# Editing a nanobody against a gp53-like domain-containing protein

The target was a gp53-like domain-containing protein from Phascolarctobacterium faecium.

Target sequence: MVYKQWGYGNSESTQTFPIKFTNSVIGIYGSKRAINYEYTFAATSITNTNFFMSTRNAEGNSRVIACNWLAIGQ

Starting nanobody, numbered sequentially rather than by an antibody scheme: QVQLAETGGGLVQPGGARTLSCAASESVLKRFSIGWYRQAPGKPRELVAEITTDGTIVYGDSLKGRFTISRDNAANTVNLQMNNLAPEDTALYYCNALFSSDYYETEYWGQGTQVTVSS

Predicted starting complex, target first:
Amino acid sequence: MVYKQWGYGNSESTQTFPIKFTNSVIGIYGSKRAINYEYTFAATSITNTNFFMSTRNAEGNSRVIACNWLAIGQ
Amino acid sequence: QVQLAETGGGLVQPGGARTLSCAASESVLKRFSIGWYRQAPGKPRELVAEITTDGTIVYGDSLKGRFTISRDNAANTVNLQMNNLAPEDTALYYCNALFSSDYYETEYWGQGTQVTVSS
């Protein structure tokens, strides 16, 4: 079965899925809750229970941004 | 015209402790989230901790409970208590003030305060 889970949180920290995915995470998609042209959303360090939500600029510099995210998996 | 003043840096022995303070006006502290970031030489800047206006706190994943952020409303500061310091904590520590809405952001950075942990 494919499940959809979502959340809202501050980037540059680990986001925990409400329910553990039992097989694999297919994808994680997000948007910043503010107009910001410098920092890019990425989901990294993905496990069946959590992921690191990153917003970093081209130089690799981090900055916290509030984001919505959607995770799809099994 | 937001001014952020960081204090508390300096040379520290391994295992030591330090408190960094970020001073700002009362109006800034009421309206802005305040964060501490650090940048070691040759590395990108990383989150240490952030405290929002409603008191929500975010810690960077690498710090694992050694650091605590808090507001001191009487002193108009946001403080970062750092415990059990190690050489890898050596960095320039910056205060950041961020206001964010659905339509725009406003942010300010301090000049930074150096923390150096001897090897």

All structures and binding outcomes here are predictions from modelled interfaces, not measurements.

## CDR3 and the target loop around I35

Round 1 changed S to G at position 101, probably leaving predicted binding just as tight. This CDR3 serine had only grazed target R33 and A34, so it apparently had little to lose, although the variant could not be placed confidently. The starting sequence remained the working design.

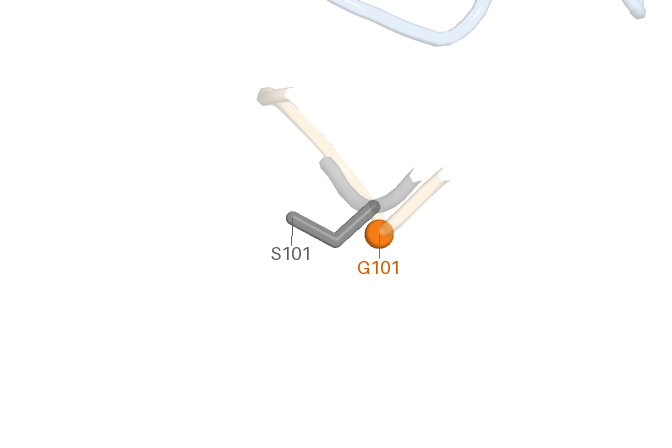
S to G at position 101, with no target residue near enough to draw; close-ups show old side chains in gray, new ones in orange and target residues in blue. Here and below, any dashes link polar atoms that lie close in one sampled model; the discussion ignores those that don't recur across predictions.

Round 2 combined V to R at position 58, Y to D at 103 and E to Y at 105. Predicted recognition was poorer, and the edits were dropped. In CDR2, V58 had packed against target N10. In CDR3, Y103 had brushed target I35, while E105 had hydrogen-bonded to target N36 and formed a salt bridge with R63. No reliable pose emerged to show which change mattered.

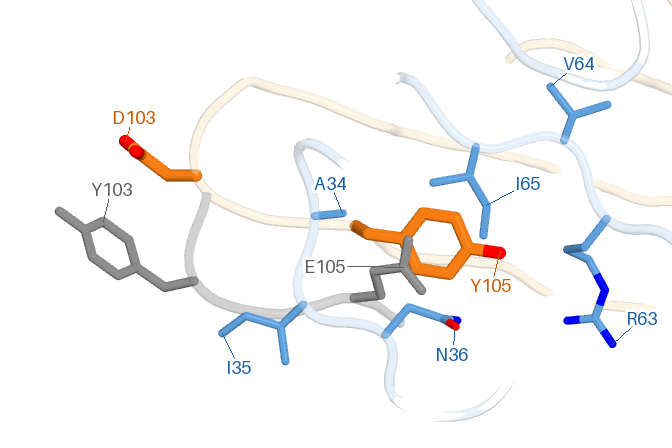
E to Y at position 105 and Y to D at 103, near target I35, N36 and R63.

Round 3 introduced V to S at position 58, D to E at 102 and E to T at 105, which weakened modelled binding. D102 had barely reached target I35. Serine offered less packing surface than valine, and threonine could not make the salt bridge, but the pose was uncertain and blame could not be divided. None was kept.

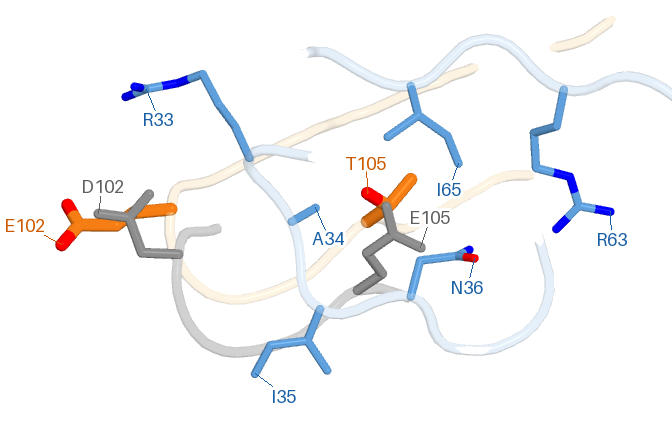
E to T at position 105 and D to E at 102, near target I35, N36 and R63.

Round 4 changed E to L at position 105, and predicted affinity improved. Leucine gave up the salt bridge but packed against target A34, Y37 and I65, with a backbone hydrogen bond to N36. Target R63 found other partners: hydrogen bonds from binder Y37 and N96, and a salt bridge from binder E50. Binder D61 lost its hydrogen bond to target T14. Position 105 apparently faced a patch suited to an aliphatic side chain, and this variant became the working design.

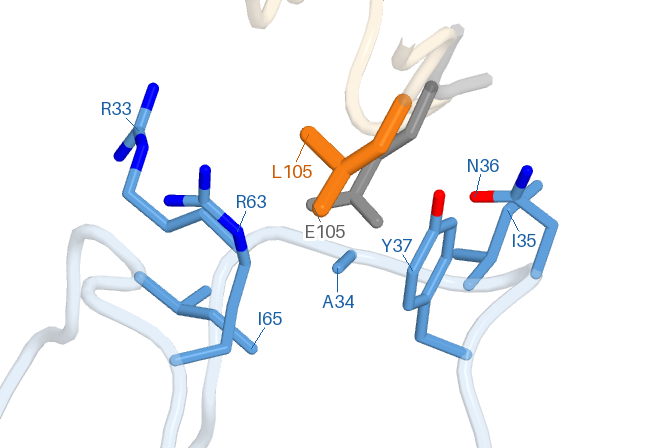
E to L at position 105, among target A34, N36, Y37, R63 and I65.

Round 5 made three CDR3 edits: L to M at position 98, S to F at 100 and Y to G at 103. The binder was then predicted to bind more weakly, and they were discarded. L98 had packed on target R63, and S100 had no stable partner. Y103 had packed against and hydrogen-bonded to target R33, and shared a backbone hydrogen bond with I35. Losing that ring may have contributed, but the new contacts were unresolved.

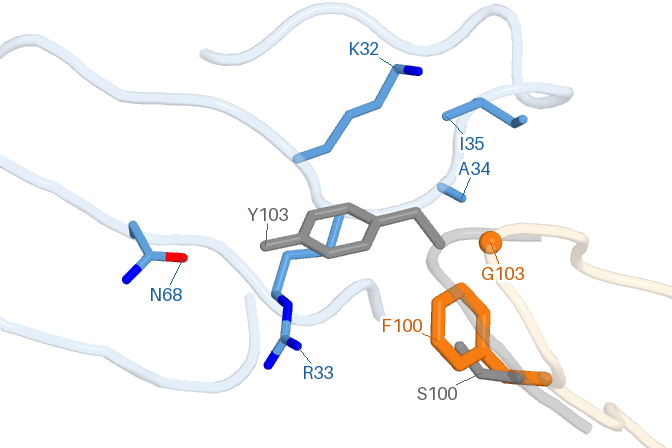
Y to G at position 103 and S to F at 100, near target R33, A34 and I35.

Round 6 paired Y to Q at position 103 with E to F at 107. The variant was expected to bind far more weakly and was set aside. Besides replacing the ring beside target R33, it removed a CDR3 glutamate that had salt-bridged to target R63 and both packed on and hydrogen-bonded to target Y37. Losing that charge was a plausible cause, though it was not tested alone and no trustworthy pose resulted.

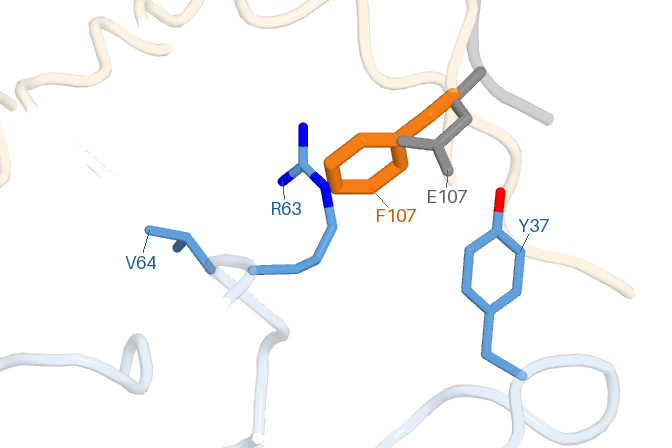
E to F at position 107, laid onto the earlier design's pose, with target Y37, R63 and V64.

Round 7 changed S to V at position 100, probably leaving modelled binding about as tight. Where serine had no steady contact, valine grazed target R33 and A34, and binder Y103 gained packing on I35. These additions seemed too small to matter, and S100 stayed.

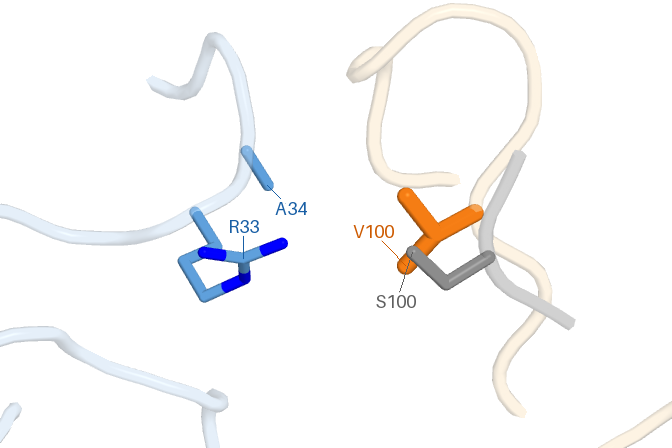
S to V at position 100, beside target R33 and A34.

Round 8 changed Y to H at position 103, and computed recognition was poorer. The smaller ring lost tyrosine's contacts with target R33 and the backbone bond to I35, which it now only brushed. New packing of binder L105 on target N36 evidently did not compensate, so Y103 stayed.

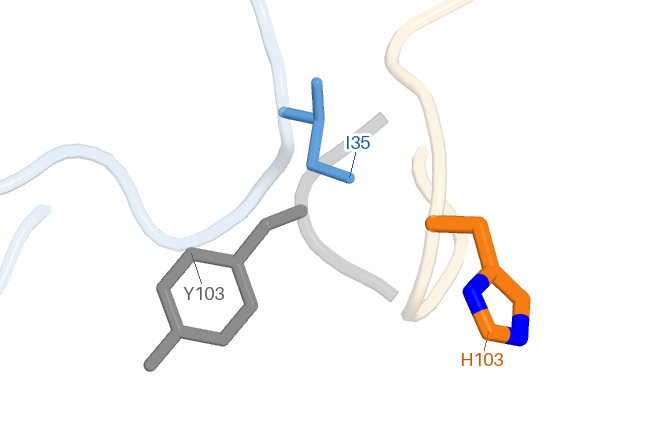
Y to H at position 103 near target I35, with the old binder laid onto the new pose.

Round 9 introduced L to G at position 105, which greatly weakened predicted binding and was rejected. The variant had no dependable pose, but glycine could not supply leucine's packing on target A34, Y37 and I65. Together with round 4, this suggested that the nonpolar side chain itself mattered, beyond simply removing glutamate's charge.

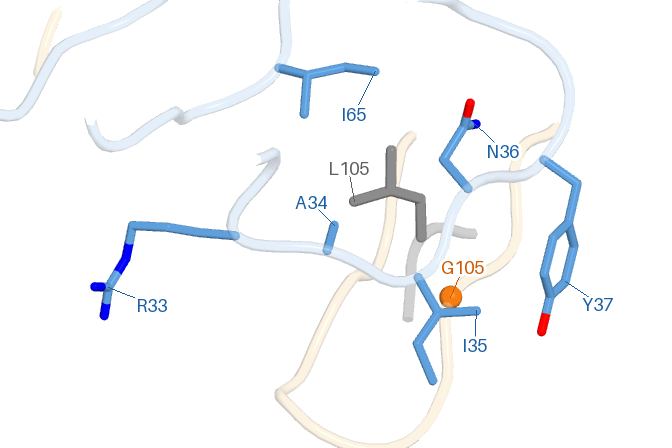
L to G at position 105, with target A34, N36, Y37 and I65.

## Around target R63 and the neighbouring loop

Round 10 combined E to Y at position 50 with L to D at 98. Predicted affinity declined, and both were dropped. In CDR2, Y50 still packed on target V64 but lost the salt bridge to R63. D98 formed one in place of leucine's packing, and binder L105 also came to rest on R63. However, binder Y37 and N96 lost their hydrogen bonds to that arginine. Relocating the acid apparently did not replace the original network.

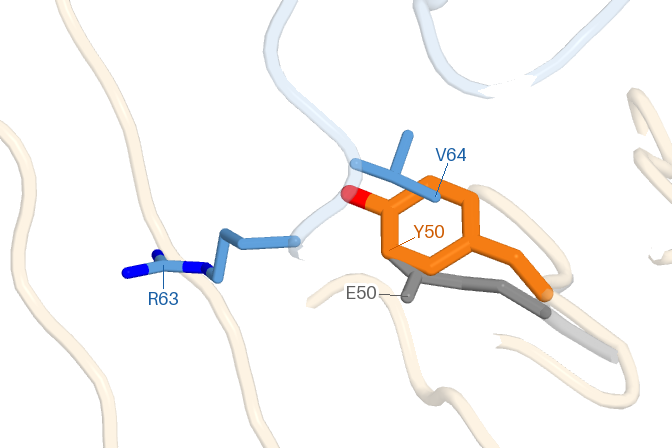
E to Y at position 50, beside target R63 and V64.

Round 11 changed N to S at position 96, after which the binder was predicted to bind more strongly. Both residues, at the base of CDR3, hydrogen-bonded to target R63, so the contacts did not explain the gain. The shorter side chain may have fitted more easily. S96 joined the working design.

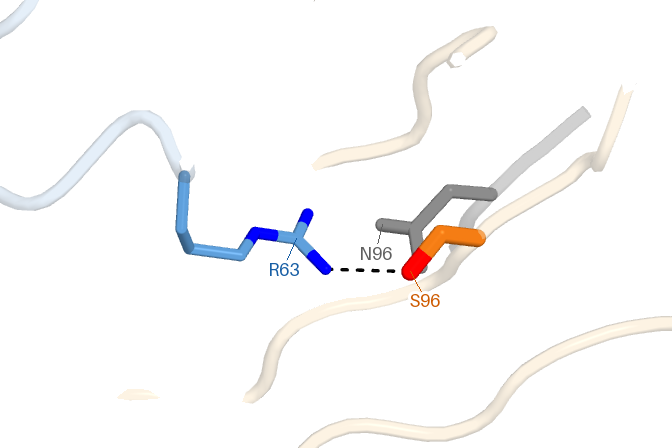
N to S at position 96, beside target R63.

Round 12 combined T to D at position 56, L to T at 98 and Y to D at 103. The variant was expected to bind more strongly, and all three were carried forward. In CDR2, D56 grazed target N10 as threonine had, and T98 preserved packing on target R63. Y103 had by now retained only its backbone bond to target I35; D103 kept that and added packing on I35.

The framework contacts shifted too. Binder R45 gained hydrogen bonds to target Y39 and S62, and binder Y37 packed on S62, while binder P44, L47 and D61 lost contacts with target N61, S62 and F52, respectively. No single edit could be credited.

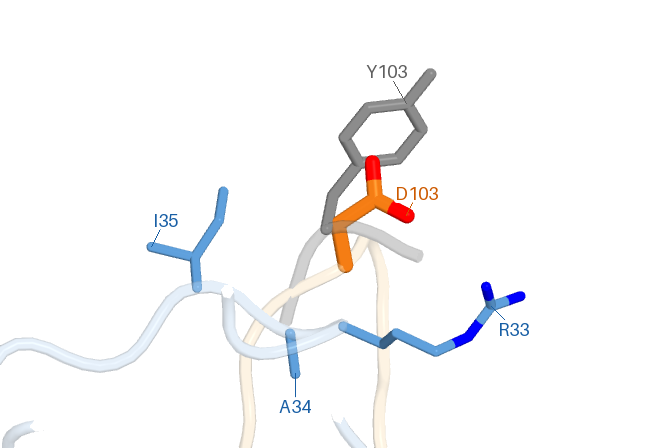
Y to D at position 103, near target R33, A34 and I35.

## The CDRs at the edges of the site

Round 13 paired D to M at position 54 with V to F at 58, probably leaving modelled binding far weaker. Neither CDR2 edit was kept. D54 had grazed target Y8, whereas methionine found no steady partner. V58 had packed on target N10 and V64, but phenylalanine reached only N10. The ring may have fitted poorly, though these modest changes, alongside new framework contacts with target E12 and S62, did not explain so large a drop.

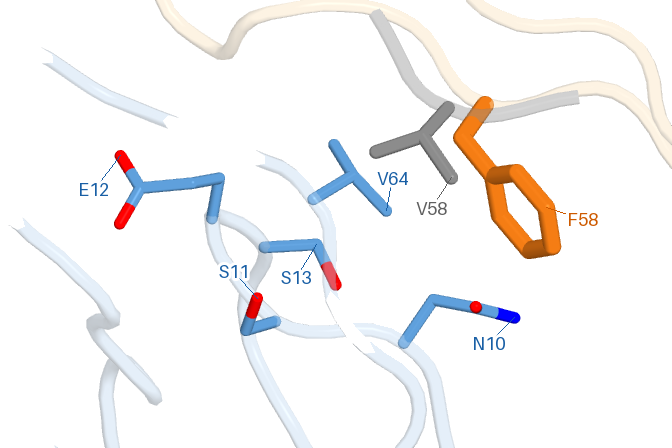
V to F at position 58, near target N10, E12 and V64.

Round 14 combined I to M at position 34 with S to V at 100. Predicted recognition was better, and both entered the working design. CDR1 position 34 had no steady target contact before or after. V100 packed on target A34, which serine had only brushed, and binder E107 gained packing on target R63. Since valine alone had been neutral in round 7, the gain might have depended on M34 or on the intervening edits.

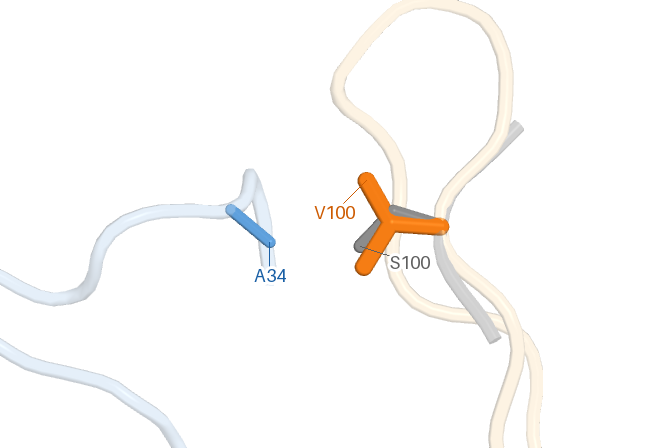
S to V at position 100, beside target A34.

Round 15 introduced T to Y at position 52, D to S at 56 and D to S at 103, which weakened predicted binding. In CDR2, Y52 turned a faint touch on target N10 into packing and a hydrogen bond, while S56 lost touch with it. S103 kept aspartate's contacts with target I35. Framework contacts with target E12 and S62 appeared, but binder L105 lost packing on target N36, and binder E107 on R63. Those central losses may have outweighed the gains, and the edits were discarded.

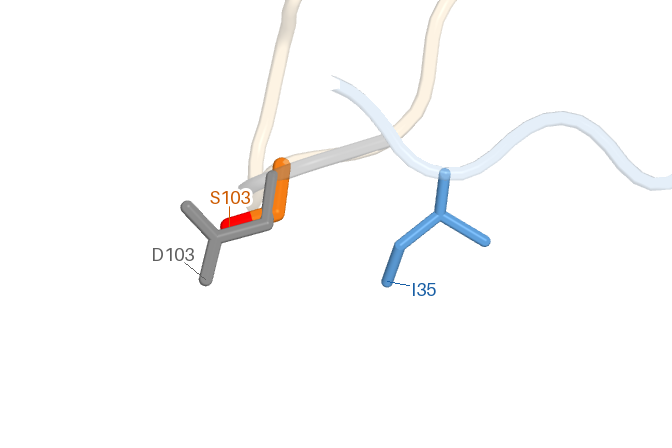
D to S at position 103, beside target I35.

Round 16 changed Y to F at position 104, and predicted affinity held steady. Both CDR3 rings packed on target I35, suggesting that the hydroxyl contributed little. Y104 stayed.

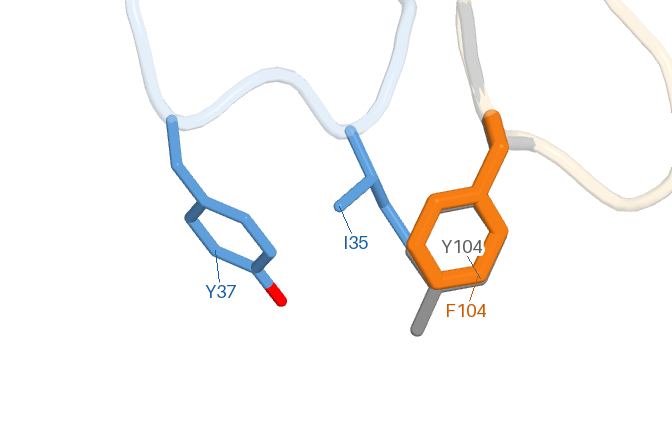
Y to F at position 104, near target I35 and Y37.

## What the target wanted

The best design came from round 14 and carried M34, D56, S96, T98, V100, D103 and L105. It was predicted to bind far better than the start, with a confidently modelled interface.

Final sequence: QVQLAETGGGLVQPGGARTLSCAASESVLKRFSMGWYRQAPGKPRELVAEITTDGDIVYGDSLKGRFTISRDNAANTVNLQMNNLAPEDTALYYCSATFVSDDYLTEYWGQGTQVTVSS

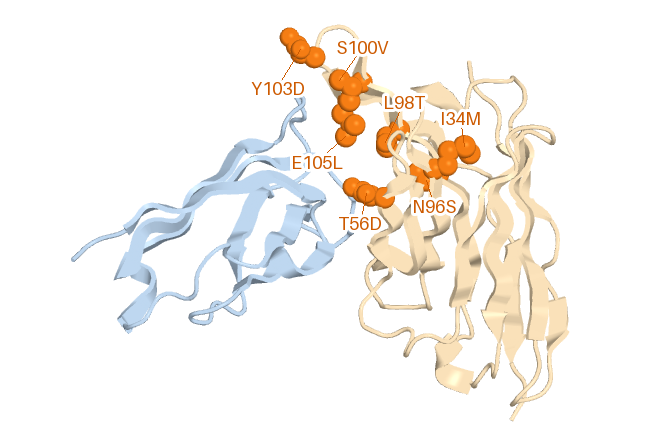
The final complex, with the target pale blue, the binder pale orange and side chains that differ from the start as orange spheres.

The predictions favored surrounding target R63 with complementary binder residues: acids at 50 and 107, a small hydrogen-bonding serine at 96, framework Y37, and packing from T98 and W109. Binder P44, R45 and L47 held the same target loop between G60 and V64, while compact V58 rested on target N10.

At the target's I35 loop, they favored leucine at binder position 105, which finally packed on target N36 and I65. An aromatic ring at 104, backbone hydrogen bonds from 103 and 105 to I35, and V100 against A34 completed that side.

The clearest edits to avoid were glycine at 105 and, in the background tested, histidine at 103. Combinations that replaced E50, E107 or V58 also lowered predicted binding, though none isolated those positions.